Substitutions in a minibinder against a DeoR-like sensor domain

The target was a DeoR-like transcriptional repressor C-terminal sensor domain-containing protein from Actinomycetes.

Target sequence: MDQKDRIAKAALAEIPEDGAILLDAGTTTTRLAELLPTDRELTVVTNSVTIAAALSTRTNLTLMLLGGRLQPHNLAAVDTWSLRVLRDTYVDVAFIGAAGVSVSRGLTVVHGAEATVKRAVIAAARRTVLLADHTKIGTVDGVCFGALADIDLLITDTGVDAVAAEEISAAGPQVIST

Starting binder sequence: HISLGAYYLRVSRRDAADARRFQREIDALGGDSPRVQRLRHKLAKARSAAAHFLALGRRVAAEERRRLGLN

Co-folded model of the target and the binder:
């Protein structure tokens, strides 16, 4: 089982018994989508056509796909329509990824339009869980979309350096290594 | 079952409760430490969300009552 699968499995503990979650576009969040429980009623908000397709047959879910301009490389909806809908969106937990997680430089993602959506996702969530394998820790890659103080929980794998994990924890989020 | 208007009003009440909790934590800690500054950020976010969803929930609930009364 690779790091993304372990991270996704650990994220299951953060799925509420009822209510709403958001899954942003990403490979780790897609693994989480595939593992979502079938024994409870949930609303799932996503800007990912891939995640929406994976969940399309689940009868226990109310699936809400955010619209917008689709990026060809990951089929994520970005820009005005997604941002407008997110303003009136409330979720109990948002699960997001990042290309880089840095104590000093914050949370980064390669594409600016994705950064803008991720900022709106953080604003729309009561609690934000960051899913990032150890290769993202200490990395800066692209446009900053948030600070570690904006994140409630980081789930990473045991490949993470212990000093780096402690520095992240001191900057805001709880850190879980799996 | 819960209507959309009622759902937004429940969201507002939870955010307002969160805001009161953050304010109590700030008061208990005192000062202006990084932890207090993070709590002030969370407080501002919770207050803004509570106000937004209160207004939205009232508007949606009123619309729902009108539609039901026109049956």

All structures and binding outcomes were computed predictions, and none was checked by experiment.

Mutant 1. Swapping in H52K left a far weaker predicted binder than the starting design, which remained the current lead. In the binder's second helix, His52 had hydrogen-bonded to target Asp88 and the backbone of Arg87. The mutant could not be placed reliably. Although lysine complements aspartate in charge, it probably could not reproduce the ring's hydrogen-bonding geometry.

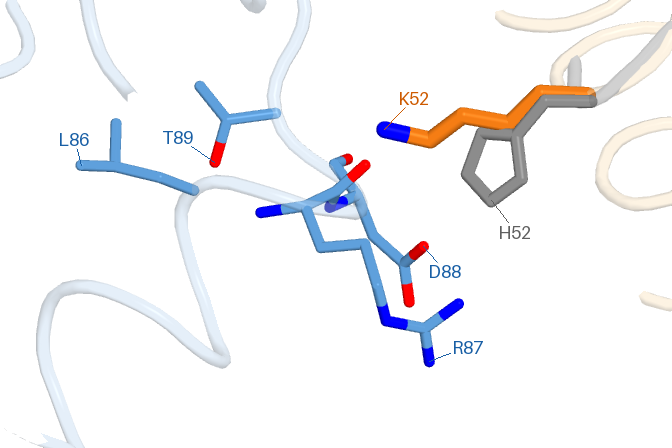
H52K laid onto the earlier pose near target Arg87 and Asp88, with the old side chain gray, the new one orange and target residues blue. The close-ups each come from a single predicted structure, whose polar contacts are dashed; the text counts only contacts that most of the models share.

Mutant 2. For R14K, the computed binding verdict was unfavorable. Arg14, in the binder's first helix, had formed a salt bridge with target Asp92 while resting against the like-charged Arg126. Lysine kept the charge but gave no dependable binding mode, suggesting that it was a poor stand-in for the flat guanidinium group.

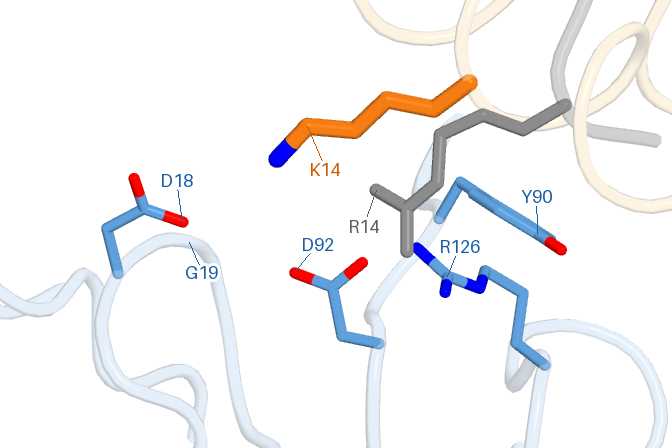
R14K beside target Tyr90, Asp92 and Arg126.

Mutant 3. With F53I present, the binder's predicted hold loosened. Phe53 of the second helix had lain against target Asp88, Thr89 and Tyr90. The mutant's placement was uncertain, but a smaller, branched side chain plausibly covered this stretch less well than a ring.

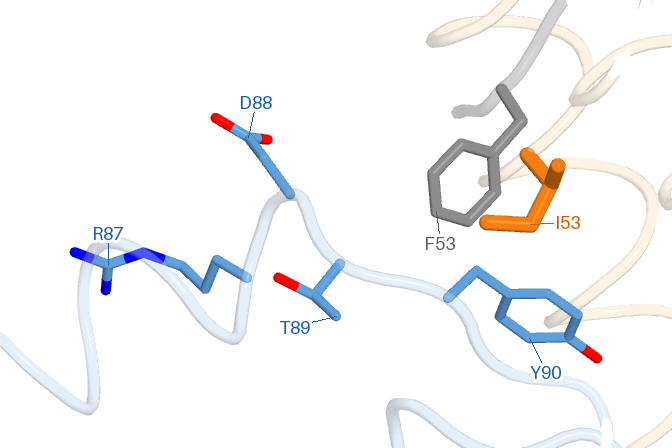
F53I beside target Asp88, Thr89 and Tyr90.

Mutant 4. In the model, V11I rendered the binder much less sticky toward the target. Val11 of the first helix had touched target Tyr90, and with isoleucine no convincing complex emerged. So large a penalty for one added carbon suggested a tight fit.

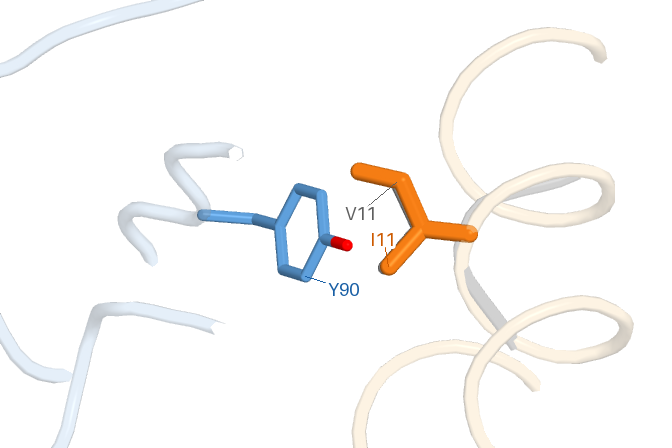
V11I laid onto the earlier pose near target Tyr90.

Mutant 5. With R38F in place, the binder far outperformed the current lead in the predictions and replaced it. Arg38 of the second helix had formed a salt bridge with target Asp152 and hydrogen bonds to the backbone of Ala149 and Ile151. Phenylalanine gave these up and kept only the packing against target Ala149 and Gly172. Such small residues leave a shallow surface, which a rigid ring may have covered without the cost of stripping water from a charge.

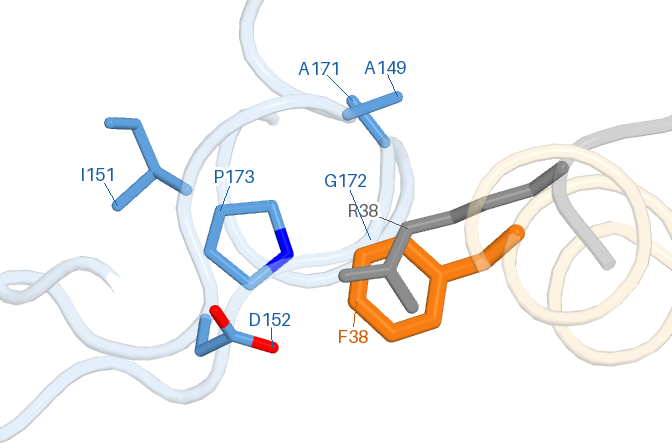
R38F among target Ala149, Ile151, Asp152 and Gly172.

Mutant 6. Introducing R14K, now alongside Phe38, weakened predicted binding. Lysine retained arginine's contacts with target Asp92 and Arg126 and added a salt bridge to target Asp18. Contacts also shifted elsewhere: binder Tyr7 and Arg35 gained hydrogen bonds to the target backbone, whereas Tyr8 lost its own and His41 stopped packing against target Asp150. These mixed changes did not clearly explain the decline.

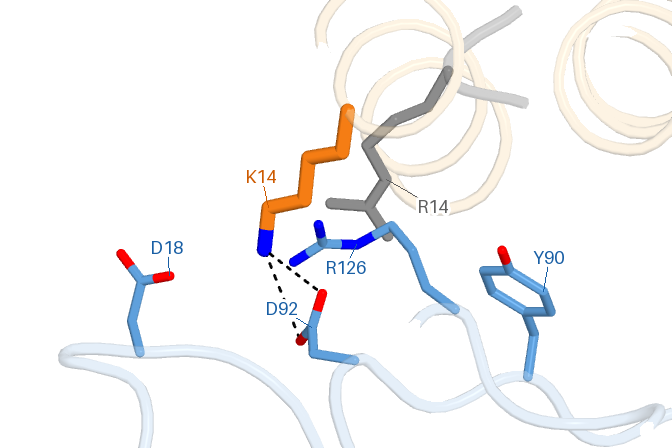
R14K beside target Asp18, Asp92 and Arg126.

Mutant 7. The predicted verdict on K45Y was strongly unfavorable. From the second helix, Lys45 had lain against target Ala123 and hydrogen-bonded to the backbone of Ile122 and Ala125, where a helix ends. Exposed carbonyls at a helix end suit an ammonium group, and the bulky, neutral tyrosine, which yielded no reliable pose, presumably could not cap them.

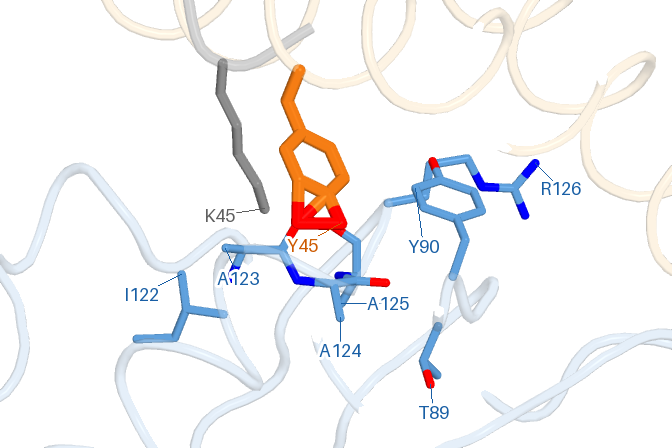
K45Y beside target Ile122, Ala123 and Ala125.

Mutant 8. Once K42T and F53N were present, the modelled hold loosened sharply, and the binder's position became uncertain. Lys42 of the second helix had paired with target Asp152, and Phe53 had covered target Asp88 and Tyr90. Short polar residues removed both the charge and the ring, so neither loss could be blamed alone.

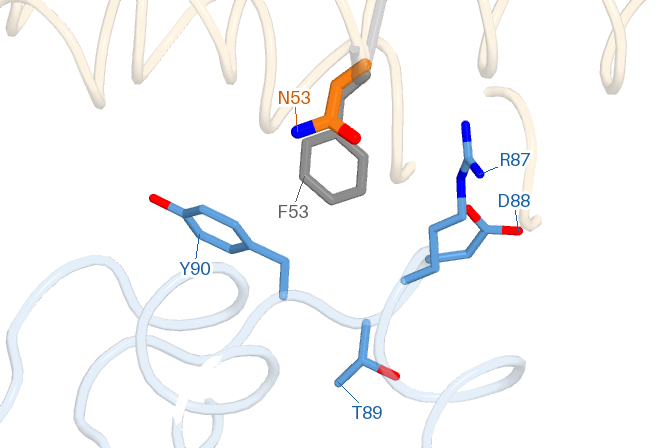
F53N laid onto the earlier pose near target Asp88 and Tyr90.

Mutant 9. Together, R14I and D15L made the binder stickier in the model, and both were carried forward. Ile14 gave up the salt bridge to target Asp92 but still leaned on Arg126, now without charge repulsion. Next to it, Leu15 settled against target Tyr90, which Asp15 had only grazed. Nonpolar contact appeared to suit this patch, although the two contributions were not separated.

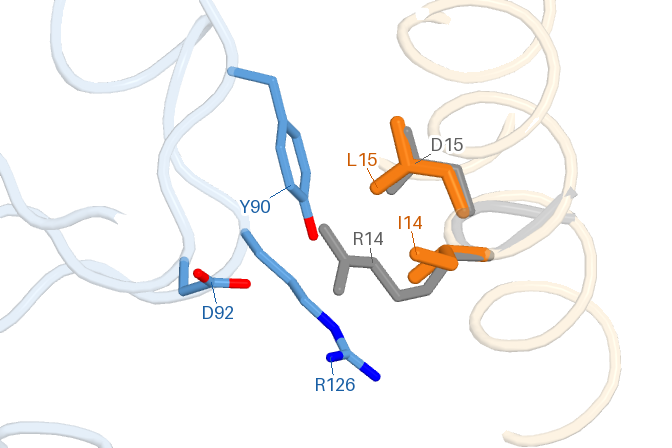
R14I and D15L beside target Tyr90, Asp92 and Arg126.

Mutant 10. Carrying V11R and F38M, the binder fell far short of the current lead in predicted binding and adopted a different pose. Arg11 exchanged valine's contact with target Tyr90 for a salt bridge to Asp92, close to the like-charged Arg126. Met38 lay against target Ile122, Ala123 and Asp150 instead of Ala149 and Gly172. Either substitution could have driven the rearrangement.

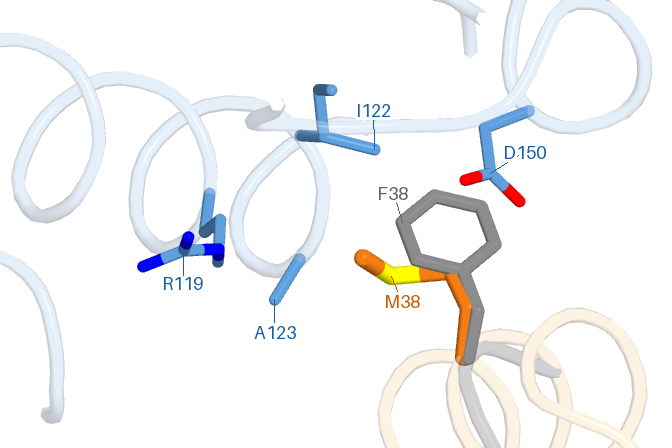
F38M near target Ile122, Ala123 and Asp150, with the old binder laid onto the new pose.

Mutant 11. Swapping in K42E and L56P left a much weaker predicted binder with no well-defined placement. Glutamate put a negative charge where Lys42 had paired with target Asp152. Proline replaced a leucine that had touched target Asp88, and, lacking a backbone NH, it may have distorted the second helix. Both were plausible causes.

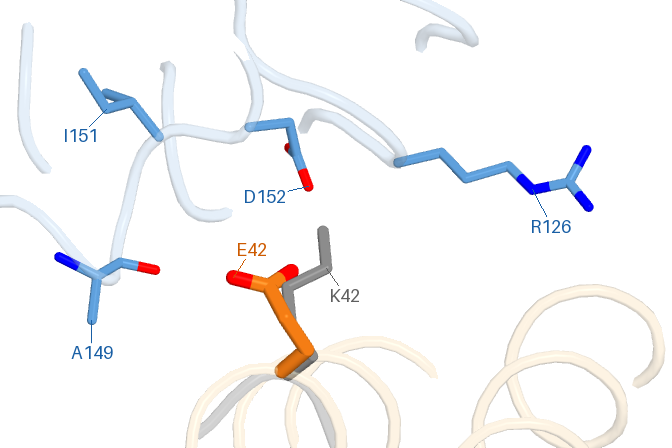
K42E laid onto the earlier pose near target Arg126 and Asp152.

Mutant 12. For A49R, the computed verdict was favorable, and the mutant became the current lead. Ala49 of the second helix had made no lasting contact, whereas arginine hydrogen-bonded to the backbone of target Arg87, Thr89 and Ala123. Bridging these separate segments apparently outweighed the loss of binder Tyr8's hydrogen bond to target Asp88 and of Phe53's contact with target Thr89.

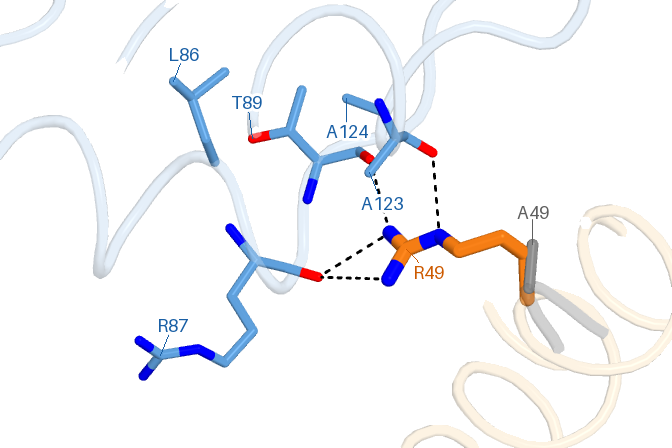
A49R among target Arg87, Thr89 and Ala123.

Mutant 13. With K42H present, the predicted hold stayed about the same, and Lys42 was retained. Histidine traded the salt bridge with target Asp152 for a hydrogen bond to the backbone of Ala149. The ion pair thus seemed dispensable when another polar contact took its place.

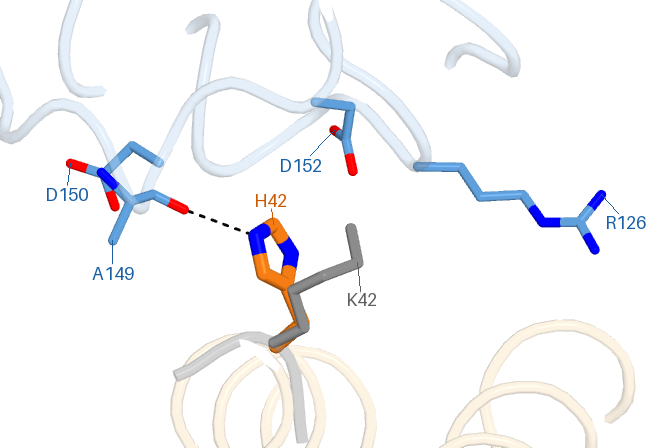
K42H beside target Ala149 and Asp152.

Mutant 14. In the model, H41D and F53I rendered the binder far less sticky. His41 of the second helix had rested on target Ala149 and Asp150 and hydrogen-bonded to the latter. Asp41 merely brushed Ala149, perhaps repelled by Asp150, while Ile53 lost the ring's contacts with target Asp88 and Tyr90. Binder Tyr8 regained its hydrogen bond without rescuing the mutant. F53I had already been harmful alone, so the share due to H41D remained unclear.

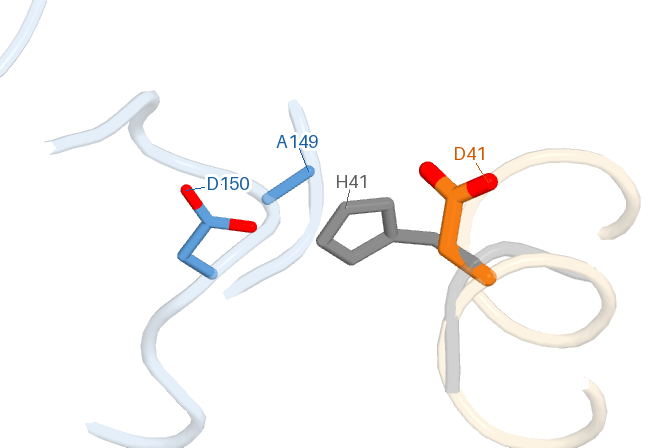
H41D beside target Ala149 and Asp150.

Mutant 15. With F38Y in place, the binder roughly matched the current lead in the predictions, and Phe38 stayed. Tyrosine preserved the packing against target Ala149 and Gly172 and added a hydrogen bond to the backbone of Ile151. That bond brought no evident gain, which pointed to the shared ring as the useful feature.

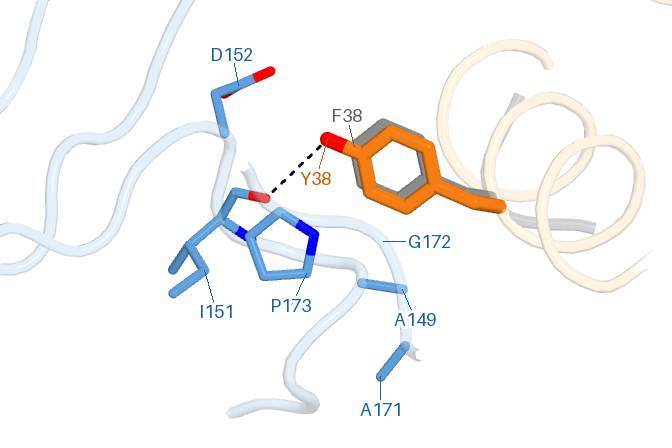
F38Y among target Ala149, Ile151 and Gly172.

Mutant 16. Introducing R49Q left an about equally good predicted binder, so Arg49 was kept. Glutamine still hydrogen-bonded to the backbone of target Ala123 but reached Ala125 instead of Arg87 and Thr89. Among nearby shifts, target Asp88 lost contacts with binder His52 and Phe53 and regained the bond from Tyr8. Donating hydrogen bonds to backbone seemed to matter more at position 49 than charge.

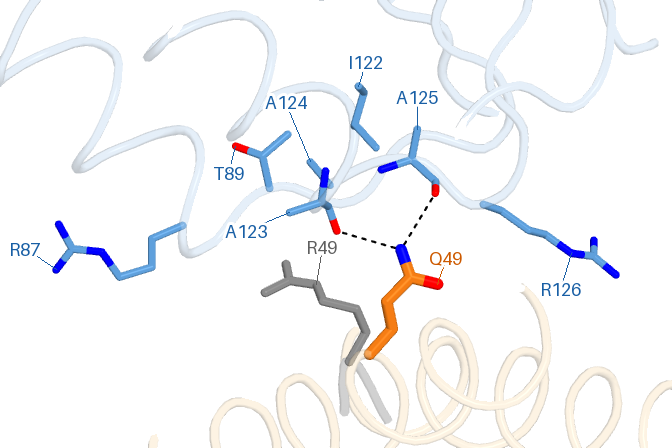
R49Q among target Arg87, Thr89, Ala123 and Ala125.

Mutant 17. For V11L, the predicted verdict was unfavorable. Leucine touched target Tyr90 as valine had, but binder Ile14 lost its contact with target Arg126. The larger side chain may have nudged the first helix away, a reading consistent with the result for isoleucine.

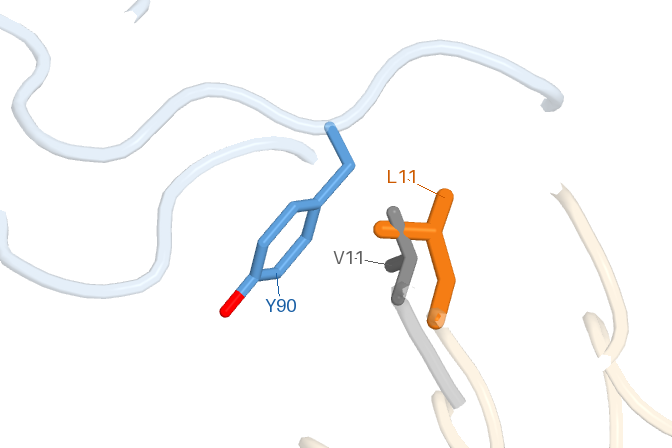
V11L beside target Tyr90.

The best design was mutant 12, which combined R14I, D15L, R38F and A49R. It had a confidently modelled interface and was predicted to bind far better than the start.

Final binder sequence: HISLGAYYLRVSRILAADARRFQREIDALGGDSPRVQFLRHKLAKARSRAAHFLALGRRVAAEERRRLGLN

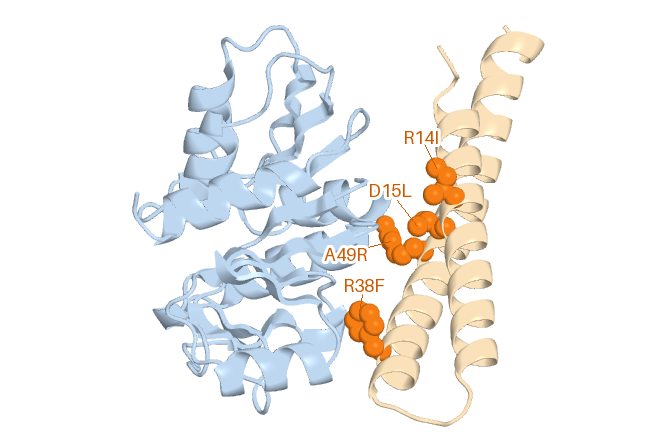
The final complex, with the target pale blue, the binder pale orange and side chains that differ from the start as orange spheres.

On the binder's first helix, the predictions favored a nonpolar face: Val11 and Leu15 against target Tyr90, and Ile14 against target Arg126, which also paired with binder Asp18. On the second helix, they favored aromatic rings, with phenylalanine or tyrosine at position 38 over target Ala149 and Gly172, and Phe53 over target Asp88 and Tyr90, flanked by Leu56.

Between the rings, the predictions favored hydrogen-bond donors, many directed at the target's backbone. These were Lys45 at the target's helix end, arginine or glutamine at position 49, and His52 beside target Arg87 and Asp88. Binder His41 engaged target Asp150, and lysine or histidine served at position 42.

The predictions disfavored enlarging binder Val11, placing lysine at position 14 or 52, placing tyrosine at 45, and removing the ring at 53. Acidic residues at 41 or 42 and proline at 56 also looked risky, although each was tested only with a second substitution.